Designing a nanobody against an actinomycete carboxymuconolactone decarboxylase

The target, a carboxymuconolactone decarboxylase from Actinomycetes: MATGTTPVLDAAAEINAVSLSRTDLDPRTLMIARISALVAVDAPVGSYLMHIGPAAEVGLTVDDVEDVLVAVAPIVGTPRLLASARKIAEAFDLAIQIGAEDDIQ

The starting nanobody: EVQLVESGGGLVQAGGSLRLSCAASGSRILNLLRRWYRQAPGKQRELVASITFSGNTNYVDSVKGRFTISRDNAENTLYLQMNSLKPEDTAVYYCWDLSGGFGDRDYWGQGTQVTVSS

Co-folded model of the target and the binder:
Amino acid sequence: MATGTTPVLDAAAEINAVSLSRTDLDPRTLMIARISALVAVDAPVGSYLMHIGPAAEVGLTVDDVEDVLVAVAPIVGTPRLLASARKIAEAFDLAIQIGAEDDIQ
Amino acid sequence: EVQLVESGGGLVQAGGSLRLSCAASGSRILNLLRRWYRQAPGKQRELVASITFSGNTNYVDSVKGRFTISRDNAENTLYLQMNSLKPEDTAVYYCWDLSGGFGDRDYWGQGTQVTVSS
């Protein structure tokens, strides 16, 4: 992406960098905790999309994410859990489309 | 864990049609990506078609317009409708399900043979 000025996204990146530097959680555990939090706050599709790459880098699988959904279900409830599953699937579809569009020229 | 069983293969004359089925066992909320692959004798396994949870499909160029991937979520079954079959389509066809984070731990079926005679 070209270097445009995006103050909100820049602030979010800085907050993320500080968070990463101050936690002792291993990368896999950190990602599980963040996905659980995304489910709990009913995060938008874009938030899940930004986590697909990092989740893959730390070795999370689709089965792992399924297990996270099961684990948090007693806390967030079935409607929130199903909505989150739909948003995760939508984010994955977008990630695939973005990769395919680079090939279509 | 997901187990995949393909069916519907067989011998068919060129120009004919077959419908492959892949029954998936197990219940899982995140059915993000399913694919059909094929492997002809002496060749590497190649992607044929894919379908995402939202229904977005992709096909290898050699089958576009002839093959259709679809699924029935209620029966947890993936389909490949193959029309206008050519001898070049002769291969073992495999069902595939994404679970292992981009290739290493994905689920595969045992395959079903499709033979297209001229």

The site is a mostly helical surface, where hydrophobic target residues such as Val62, Leu69, Ile88, Phe92 and Ile96 lie alongside the acidic Asp63, Glu66 and Asp93. The nanobody reaches it with CDR1 (positions 28 to 33), CDR2 (52 to 54) and CDR3 (98 to 107). Numbering is sequential along each chain and follows no antibody scheme. All structures and binding outcomes here come from computation, and none has been measured. Each step mutates the current lead, the best design so far, and is compared with it.

1. Does Ile29Tyr/Ser99Arg enhance binding to the target? No, it is predicted to reduce binding. In the current lead, CDR1's Ile29 packs against the target's Glu66 and forms a backbone hydrogen bond with it, while CDR3's Ser99 pairs its backbone with those of the target's Val62 and Asp63. With these larger side chains, no reliable bound arrangement emerges, so neither mutation can be singled out.

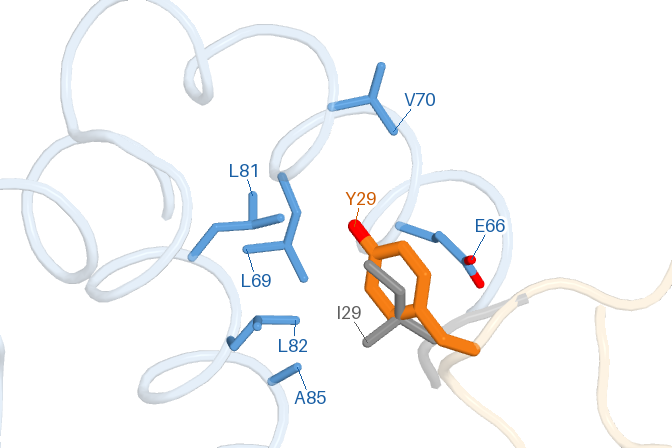
Ile29Tyr near the target's Glu66, Leu69 and Val70, with the old side chain gray, the new one orange and target residues blue. Each close-up shows one of several predicted models, with close polar atoms joined by dashes; a bond that most other predictions lack is treated as absent in the text.

2. Is predicted binding up, down or flat after Phe53Ser/Ser99Arg/Gly101Tyr? Up. CDR2's Ser53 keeps phenylalanine's contact with the target's Ala89 and adds hydrogen bonds to Asp93. Arg99 exchanges serine's backbone bonds for packing on the target's Val62 and salt bridges to Asp63 and Glu66. Tyr101 rests on the target's Ile96, whereas glycine only grazed Leu60 and Thr61. The nanobody shifts, and its Arg28 loses a salt bridge to Asp63. Giving the acidic residues new polar partners plausibly outweighs that loss. All three mutations are carried forward.

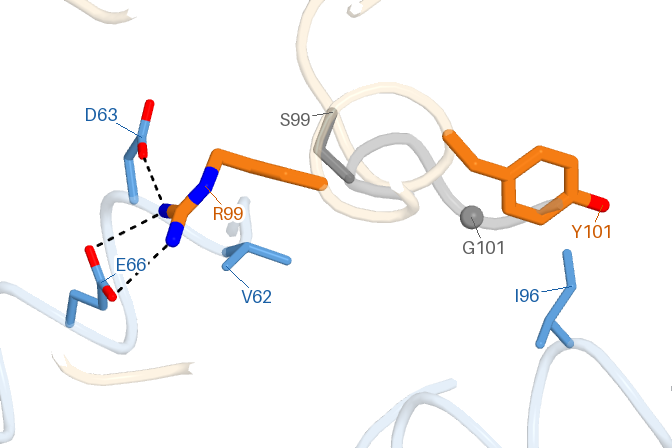
Ser99Arg/Gly101Tyr with the target's Val62, Asp63, Glu66 and Ile96, the two designs superimposed.

3. Does Ile29Tyr/Tyr101Leu/Phe102Leu compromise binding? Yes, severely, according to the prediction. The current lead sets Ile29 against the target's Glu66 and Leu69, Tyr101 against Ile96, and Phe102 against Ile52 and Phe92. The variant changes all these packing residues at once and cannot be placed with confidence.

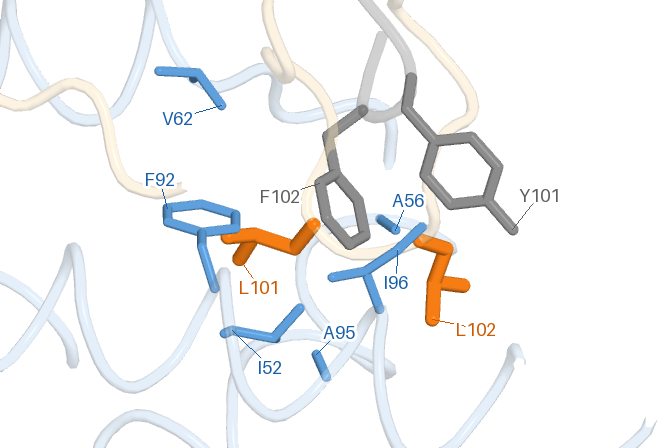
Tyr101Leu/Phe102Leu near the target's Ile52, Phe92 and Ile96, the two designs superimposed.

4. Does Ile29Tyr/Phe102Leu rate as positive, negative or null for predicted affinity? Strongly negative. Keeping Tyr101 does not restore a dependable complex. The variant still alters Ile29's packing on the target's Glu66 and Leu69, and replaces Phe102, which also has a backbone bond to the target's Val62.

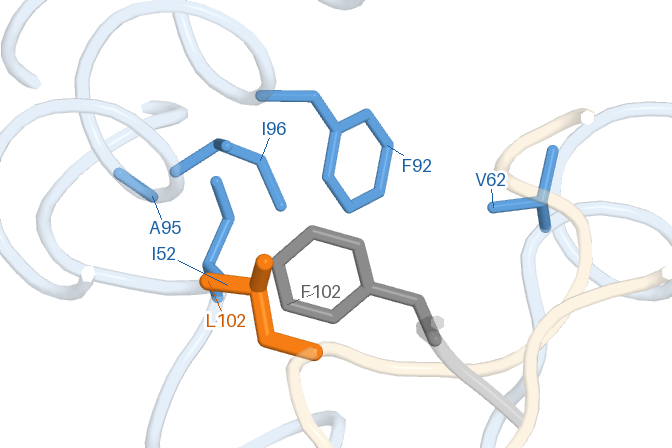
Phe102Leu near the target's Ile52, Val62 and Phe92.

5. Would Ile29Tyr/Tyr101Leu outcompete the current lead? No, it is expected to lose by a wide margin. Phe102 stays this time and Tyr101, the partner of the target's Ile96, goes, yet the placement is again uncertain. Every losing variant so far has Tyr29, whose bulky ring may fit poorly beside the target's Glu66 and Leu69.

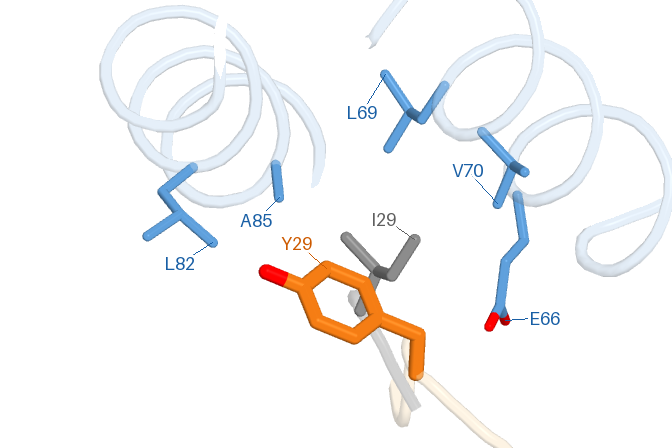
Ile29Tyr beside the target's Glu66, Leu69 and Val70.

6. Does Ile29Tyr/Ser54Thr/Phe102Leu improve binding? No, modelled binding falls sharply. Tyr29 keeps the backbone bond to the target's Glu66 but packs on Val70 and Leu81 in place of Glu66 and Leu69. Thr54, like serine, only brushes the target. Leu102 leaves the target's Ile52, retains Phe92 and spreads over Ala56, Leu60, Thr61 and Val62. The nanobody's Leu33 gains packing on Ile96 but loses a backbone bond to Asp93. Tyrosine's different seating may be the cost, though the contacts do not settle it.

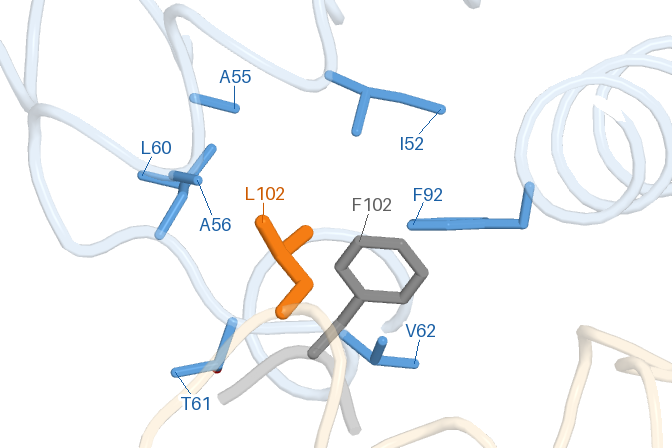
Phe102Leu among the target's Ala56, Leu60, Thr61, Val62 and Phe92.

7. Up, down or flat: where does computed binding go after Leu98Gln/Tyr101Leu/Phe102Leu? Up. CDR3 rearranges its contacts. Where Tyr101 lay on the target's Ile96, Leu101 nestles among Ala55, Ala56, Leu60, Thr61, Val62 and Phe92. Leu102 gives up Phe92 but covers Ile52 and Ala56, and Gln98 touches Val62 where leucine met Phe92 and Ile96. The nanobody's Arg28 regains its salt bridge to Asp63, while Arg99 loses its own and bonds to Val62's backbone.

Leucine's branched shape seems to suit this largely nonpolar patch. The same leucine pair lost in step 3, so Tyr29 may have hurt there, or Gln98 may be needed here. All three mutations join the current lead.

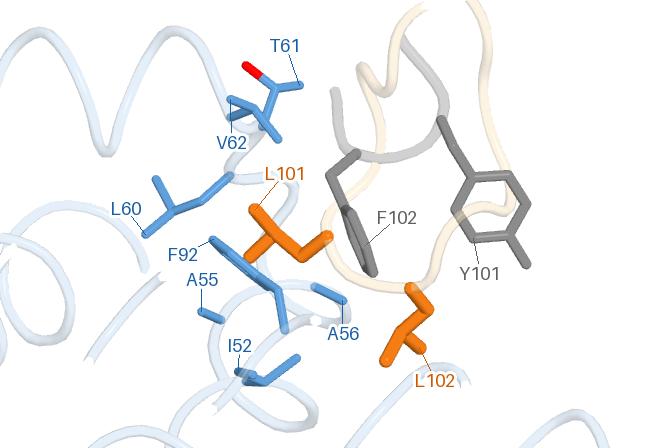
Tyr101Leu/Phe102Leu with the target's Ile52, Ala56, Leu60, Val62 and Phe92, the two designs superimposed.

8. Is binding compromised by Ser54Thr/Arg105Leu? No, it is predicted to strengthen. Thr54 only skims the target's Asp93, to which Ser54 had a backbone bond. CDR3's Leu105 grazes the target's Thr61, much as arginine grazed Gly59 and Thr61, and the nanobody's Arg99 stops packing on Thr61. These contacts do not explain the gain. Both mutations are kept.

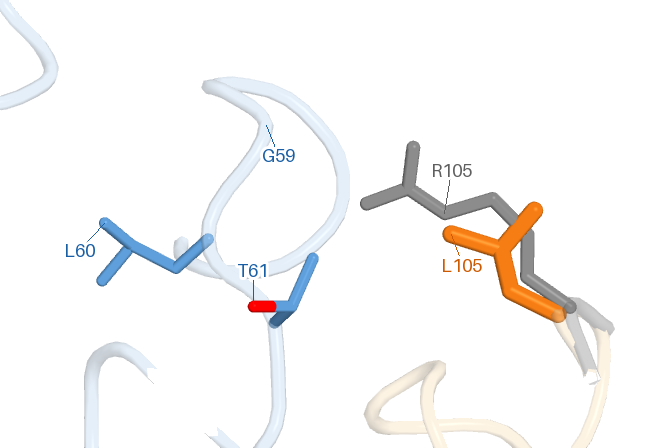
Arg105Leu near the target's Gly59, Leu60 and Thr61.

9. How does Ile29Gln/Leu102Phe rate for affinity: positive, negative or null? Very negative, by prediction. Gln29 retains the backbone bond to the target's Glu66 but loses isoleucine's packing on Glu66 and Leu69. Phe102 keeps the target's Ile52 and Ala56 and adds Gly53 and Ala95. Lost hydrophobic packing at 29 is a plausible cause, though the ring at 102 may also suit the rearranged loop poorly.

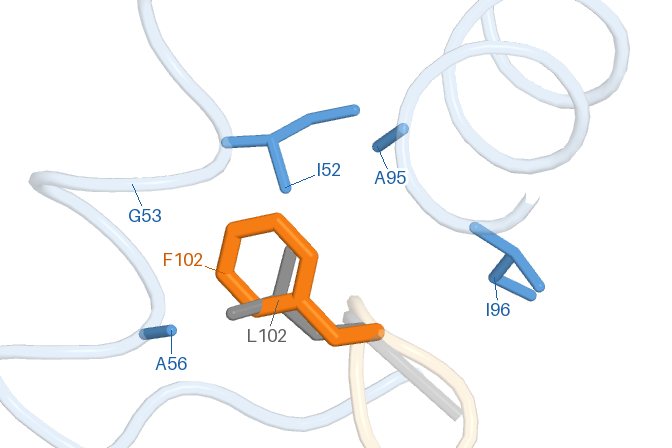
Leu102Phe near the target's Ile52, Gly53, Ala56 and Ala95.

10. Would the Leu33Ile/Leu102Phe/Gly103Ser variant beat the current lead for the target? No, it is predicted to fall far behind. CDR1's Ile33 barely reaches the target's Ile96, on which leucine packed. Phe102 again adds the target's Gly53 and Ala95, and Ser103 is as marginal as glycine. Branching closer to the backbone may shorten the reach of position 33, and the wider contact at 102 again fails to rescue the variant.

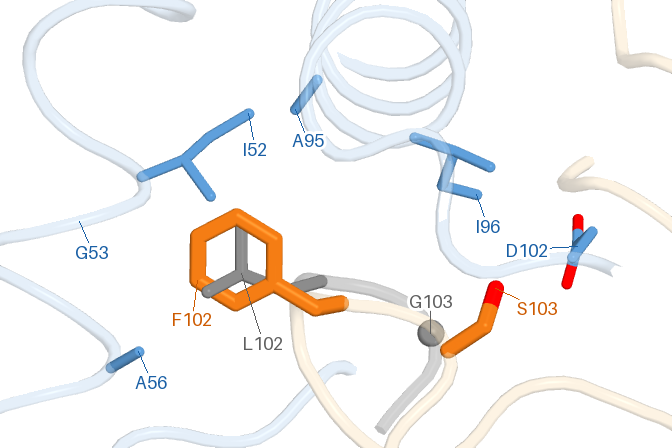
Leu102Phe/Gly103Ser near the target's Ile52, Ala56, Ala95 and Ile96.

11. Does Gln98Leu/Arg99Thr/Leu101Lys enhance binding? No, computed binding is much weaker, and no convincing complex forms. In the current lead, all three positions contact the target's Val62, and Leu101 also fills the patch between Ala56, Leu60 and Phe92. A charged lysine would probably be costly to bury there, although the other mutations may contribute.

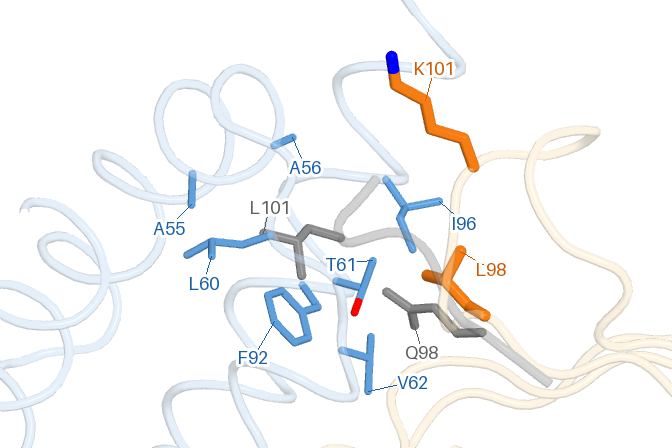
Gln98Leu/Leu101Lys near the target's Leu60, Val62 and Phe92, the two designs superimposed.

12. After Leu33Asn/Arg99Ser/Leu102Ser, is predicted binding up, down or flat? Far down. Asn33 loses leucine's packing on the target's Ile96, and Ser102 makes no lasting contact where leucine covered Ile52 and Ala56. Ser99 preserves the backbone bond to the target's Val62. The small polar replacements at 33 and 102 likely leave hydrophobic surface uncovered.

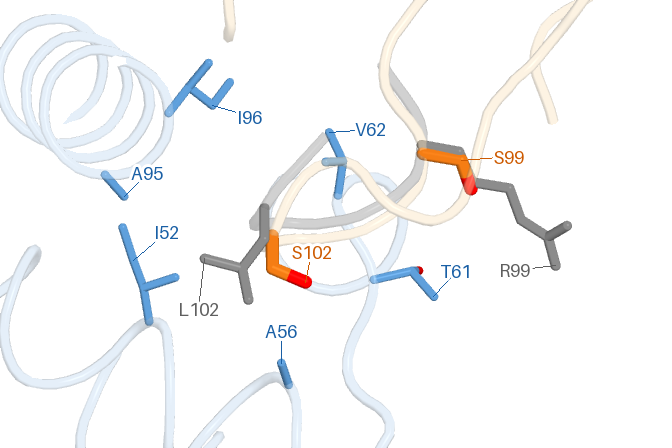
Arg99Ser/Leu102Ser near the target's Ile52, Ala56 and Val62.

13. Does binding suffer with Leu33Pro/Arg99Gly/Leu105Val? Yes, it is expected to suffer greatly. Pro33 still packs on the target's Ile96 and Gly99 still bonds to Val62, but Val105 loses even the light touch on Thr61. Elsewhere, the nanobody's Leu102 stops packing on Ile52, and its Tyr107 on Asp63. Proline's rigidity or glycine's flexibility may disturb how the loops sit.

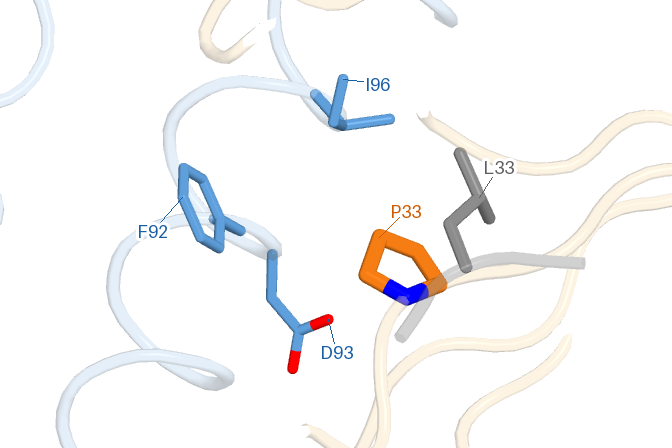
Leu33Pro near the target's Phe92, Asp93 and Ile96.

14. Is Ile29Leu/Leu33Phe positive, negative or null for affinity? Heavily negative in the modelled comparison. Leu29 keeps isoleucine's contacts with the target's Glu66 and Leu69 and adds Leu81, while Phe33 packs on Ile96 as leucine did. The contacts offer no explanation, but hydrophobic character alone appears insufficient for this pair of CDR1 positions.

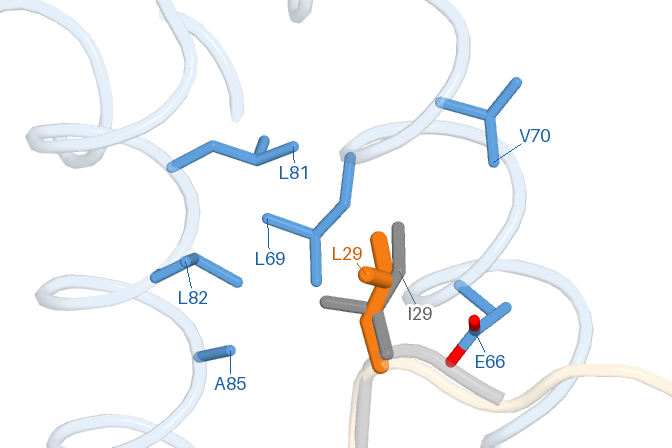
Ile29Leu beside the target's Glu66, Leu69 and Leu81.

15. Would Thr52Gln/Gln98Thr/Arg99His outcompete the current lead? No, it is predicted to lose badly. Gln52 gives up threonine's packing on the target's Asp93, and Thr98 only skims Val62. His99 keeps the backbone bond to Val62 and adds packing and a hydrogen bond with Asp63. However, the nanobody's Arg28 and Tyr107 lose their bonds to that aspartate, and its Leu30 leaves the target's Val65. The new bond seems a poor trade for these losses.

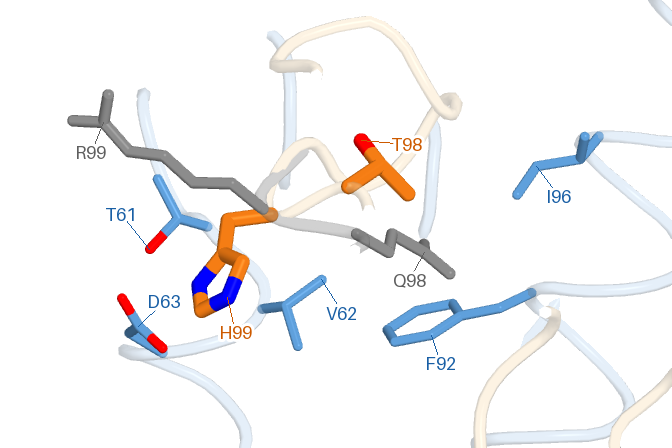
Gln98Thr/Arg99His near the target's Val62, Asp63 and Phe92.

16. Does Arg99Asp/Gly100Ile/Tyr107Asn strengthen binding? No, the prediction is a steep decline, with no trustworthy placement. In the current lead, Arg99 bonds to the backbone of the target's Val62, Gly100 lies lightly against it, and Tyr107 hydrogen bonds to Asp63. Aspartate may be repelled by the acidic surface, isoleucine may crowd the loop, and asparagine may be too short to replace tyrosine.

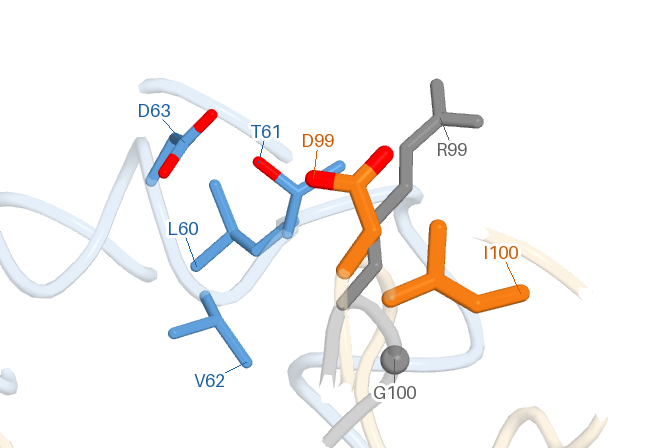
Arg99Asp/Gly100Ile near the target's Thr61, Val62 and Asp63.

17. Does Leu101Val/Gly103Glu send computed binding up, down or nowhere? Down. Val101 holds the target's Ala55, Ala56, Thr61 and Phe92 and gains Ile52, but lets go of Leu60 and Val62. Glu103 has no steady partner, where glycine brushed Ile96. The shorter valine probably fills the patch less completely, though glutamate could share the blame.

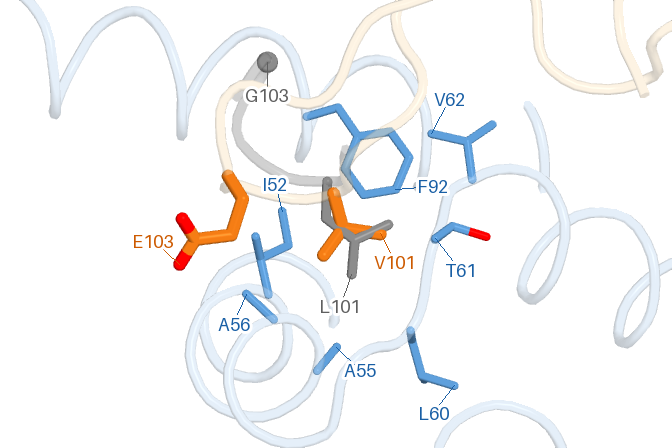
Leu101Val/Gly103Glu near the target's Ile52, Leu60, Val62 and Phe92.

18. Does Ser53Asp/Arg99Gln/Leu101Arg compromise binding? Yes, the predicted loss is large, and the variant has no well-defined position on the target. Asp53 puts a negative charge where serine hydrogen bonded to the target's Asp93. Arg101 brings a positive one to leucine's nonpolar patch, and Gln99 alters the residue paired with the target's Val62. Either new charge could plausibly upset the interface.

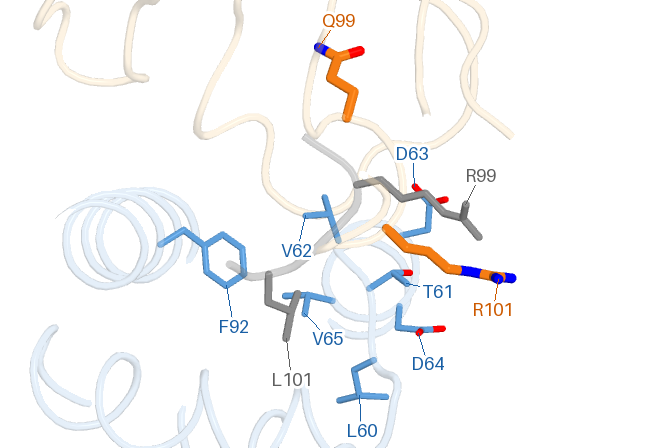
Arg99Gln/Leu101Arg near the target's Leu60, Val62, Asp63 and Phe92, the two designs superimposed.

The best design overall comes from step 8 and is predicted, with a confidently modelled interface, to bind far better than the start. It carries Phe53Ser/Ser54Thr/Leu98Gln/Ser99Arg/Gly101Leu/Phe102Leu/Arg105Leu.

Its sequence: EVQLVESGGGLVQAGGSLRLSCAASGSRILNLLRRWYRQAPGKQRELVASITSTGNTNYVDSVKGRFTISRDNAENTLYLQMNSLKPEDTAVYYCWDQRGLLGDLDYWGQGTQVTVSS

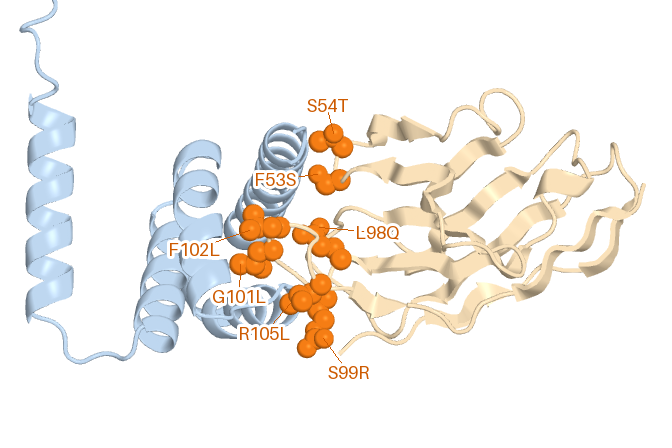
The final complex, with the target pale blue, the nanobody pale orange and side chains that differ from the start as orange spheres.

What does this target want from a binder? The predictions favor aliphatic side chains on its hydrophobic surface. In CDR3, Leu101 fills the patch around the target's Ala56, Leu60, Val62 and Phe92, with Leu102 covering Ile52 and Ala56. In CDR1, Ile29 meets the target's Glu66 and Leu69, Leu30 spans Val65, Leu69, Ala85 and Ile88, Leu32 covers Val62, Ala89 and Phe92, and Leu33 rests on Ile96.

They also favor hydrogen bond donors or positive charge facing the target's acids: the nanobody's Ser53 at Asp93, and its Arg28 and Tyr107 at Asp63. Backbone bonds from positions 29 and 30 to Glu66, and from 99 to Val62, complete the interface, alongside packing by Thr52 on Asp93 and Gln98 on Val62.

The predictions argue against replacing Ile29 or Leu33, even with similar residues, against charge or a shorter side chain at 101, against serine or a return to phenylalanine at 102, and against aspartate at 53 or 99. Because mutations always come in groups here, these preferences are inferences, and extra contacts alone do not guarantee better predicted binding.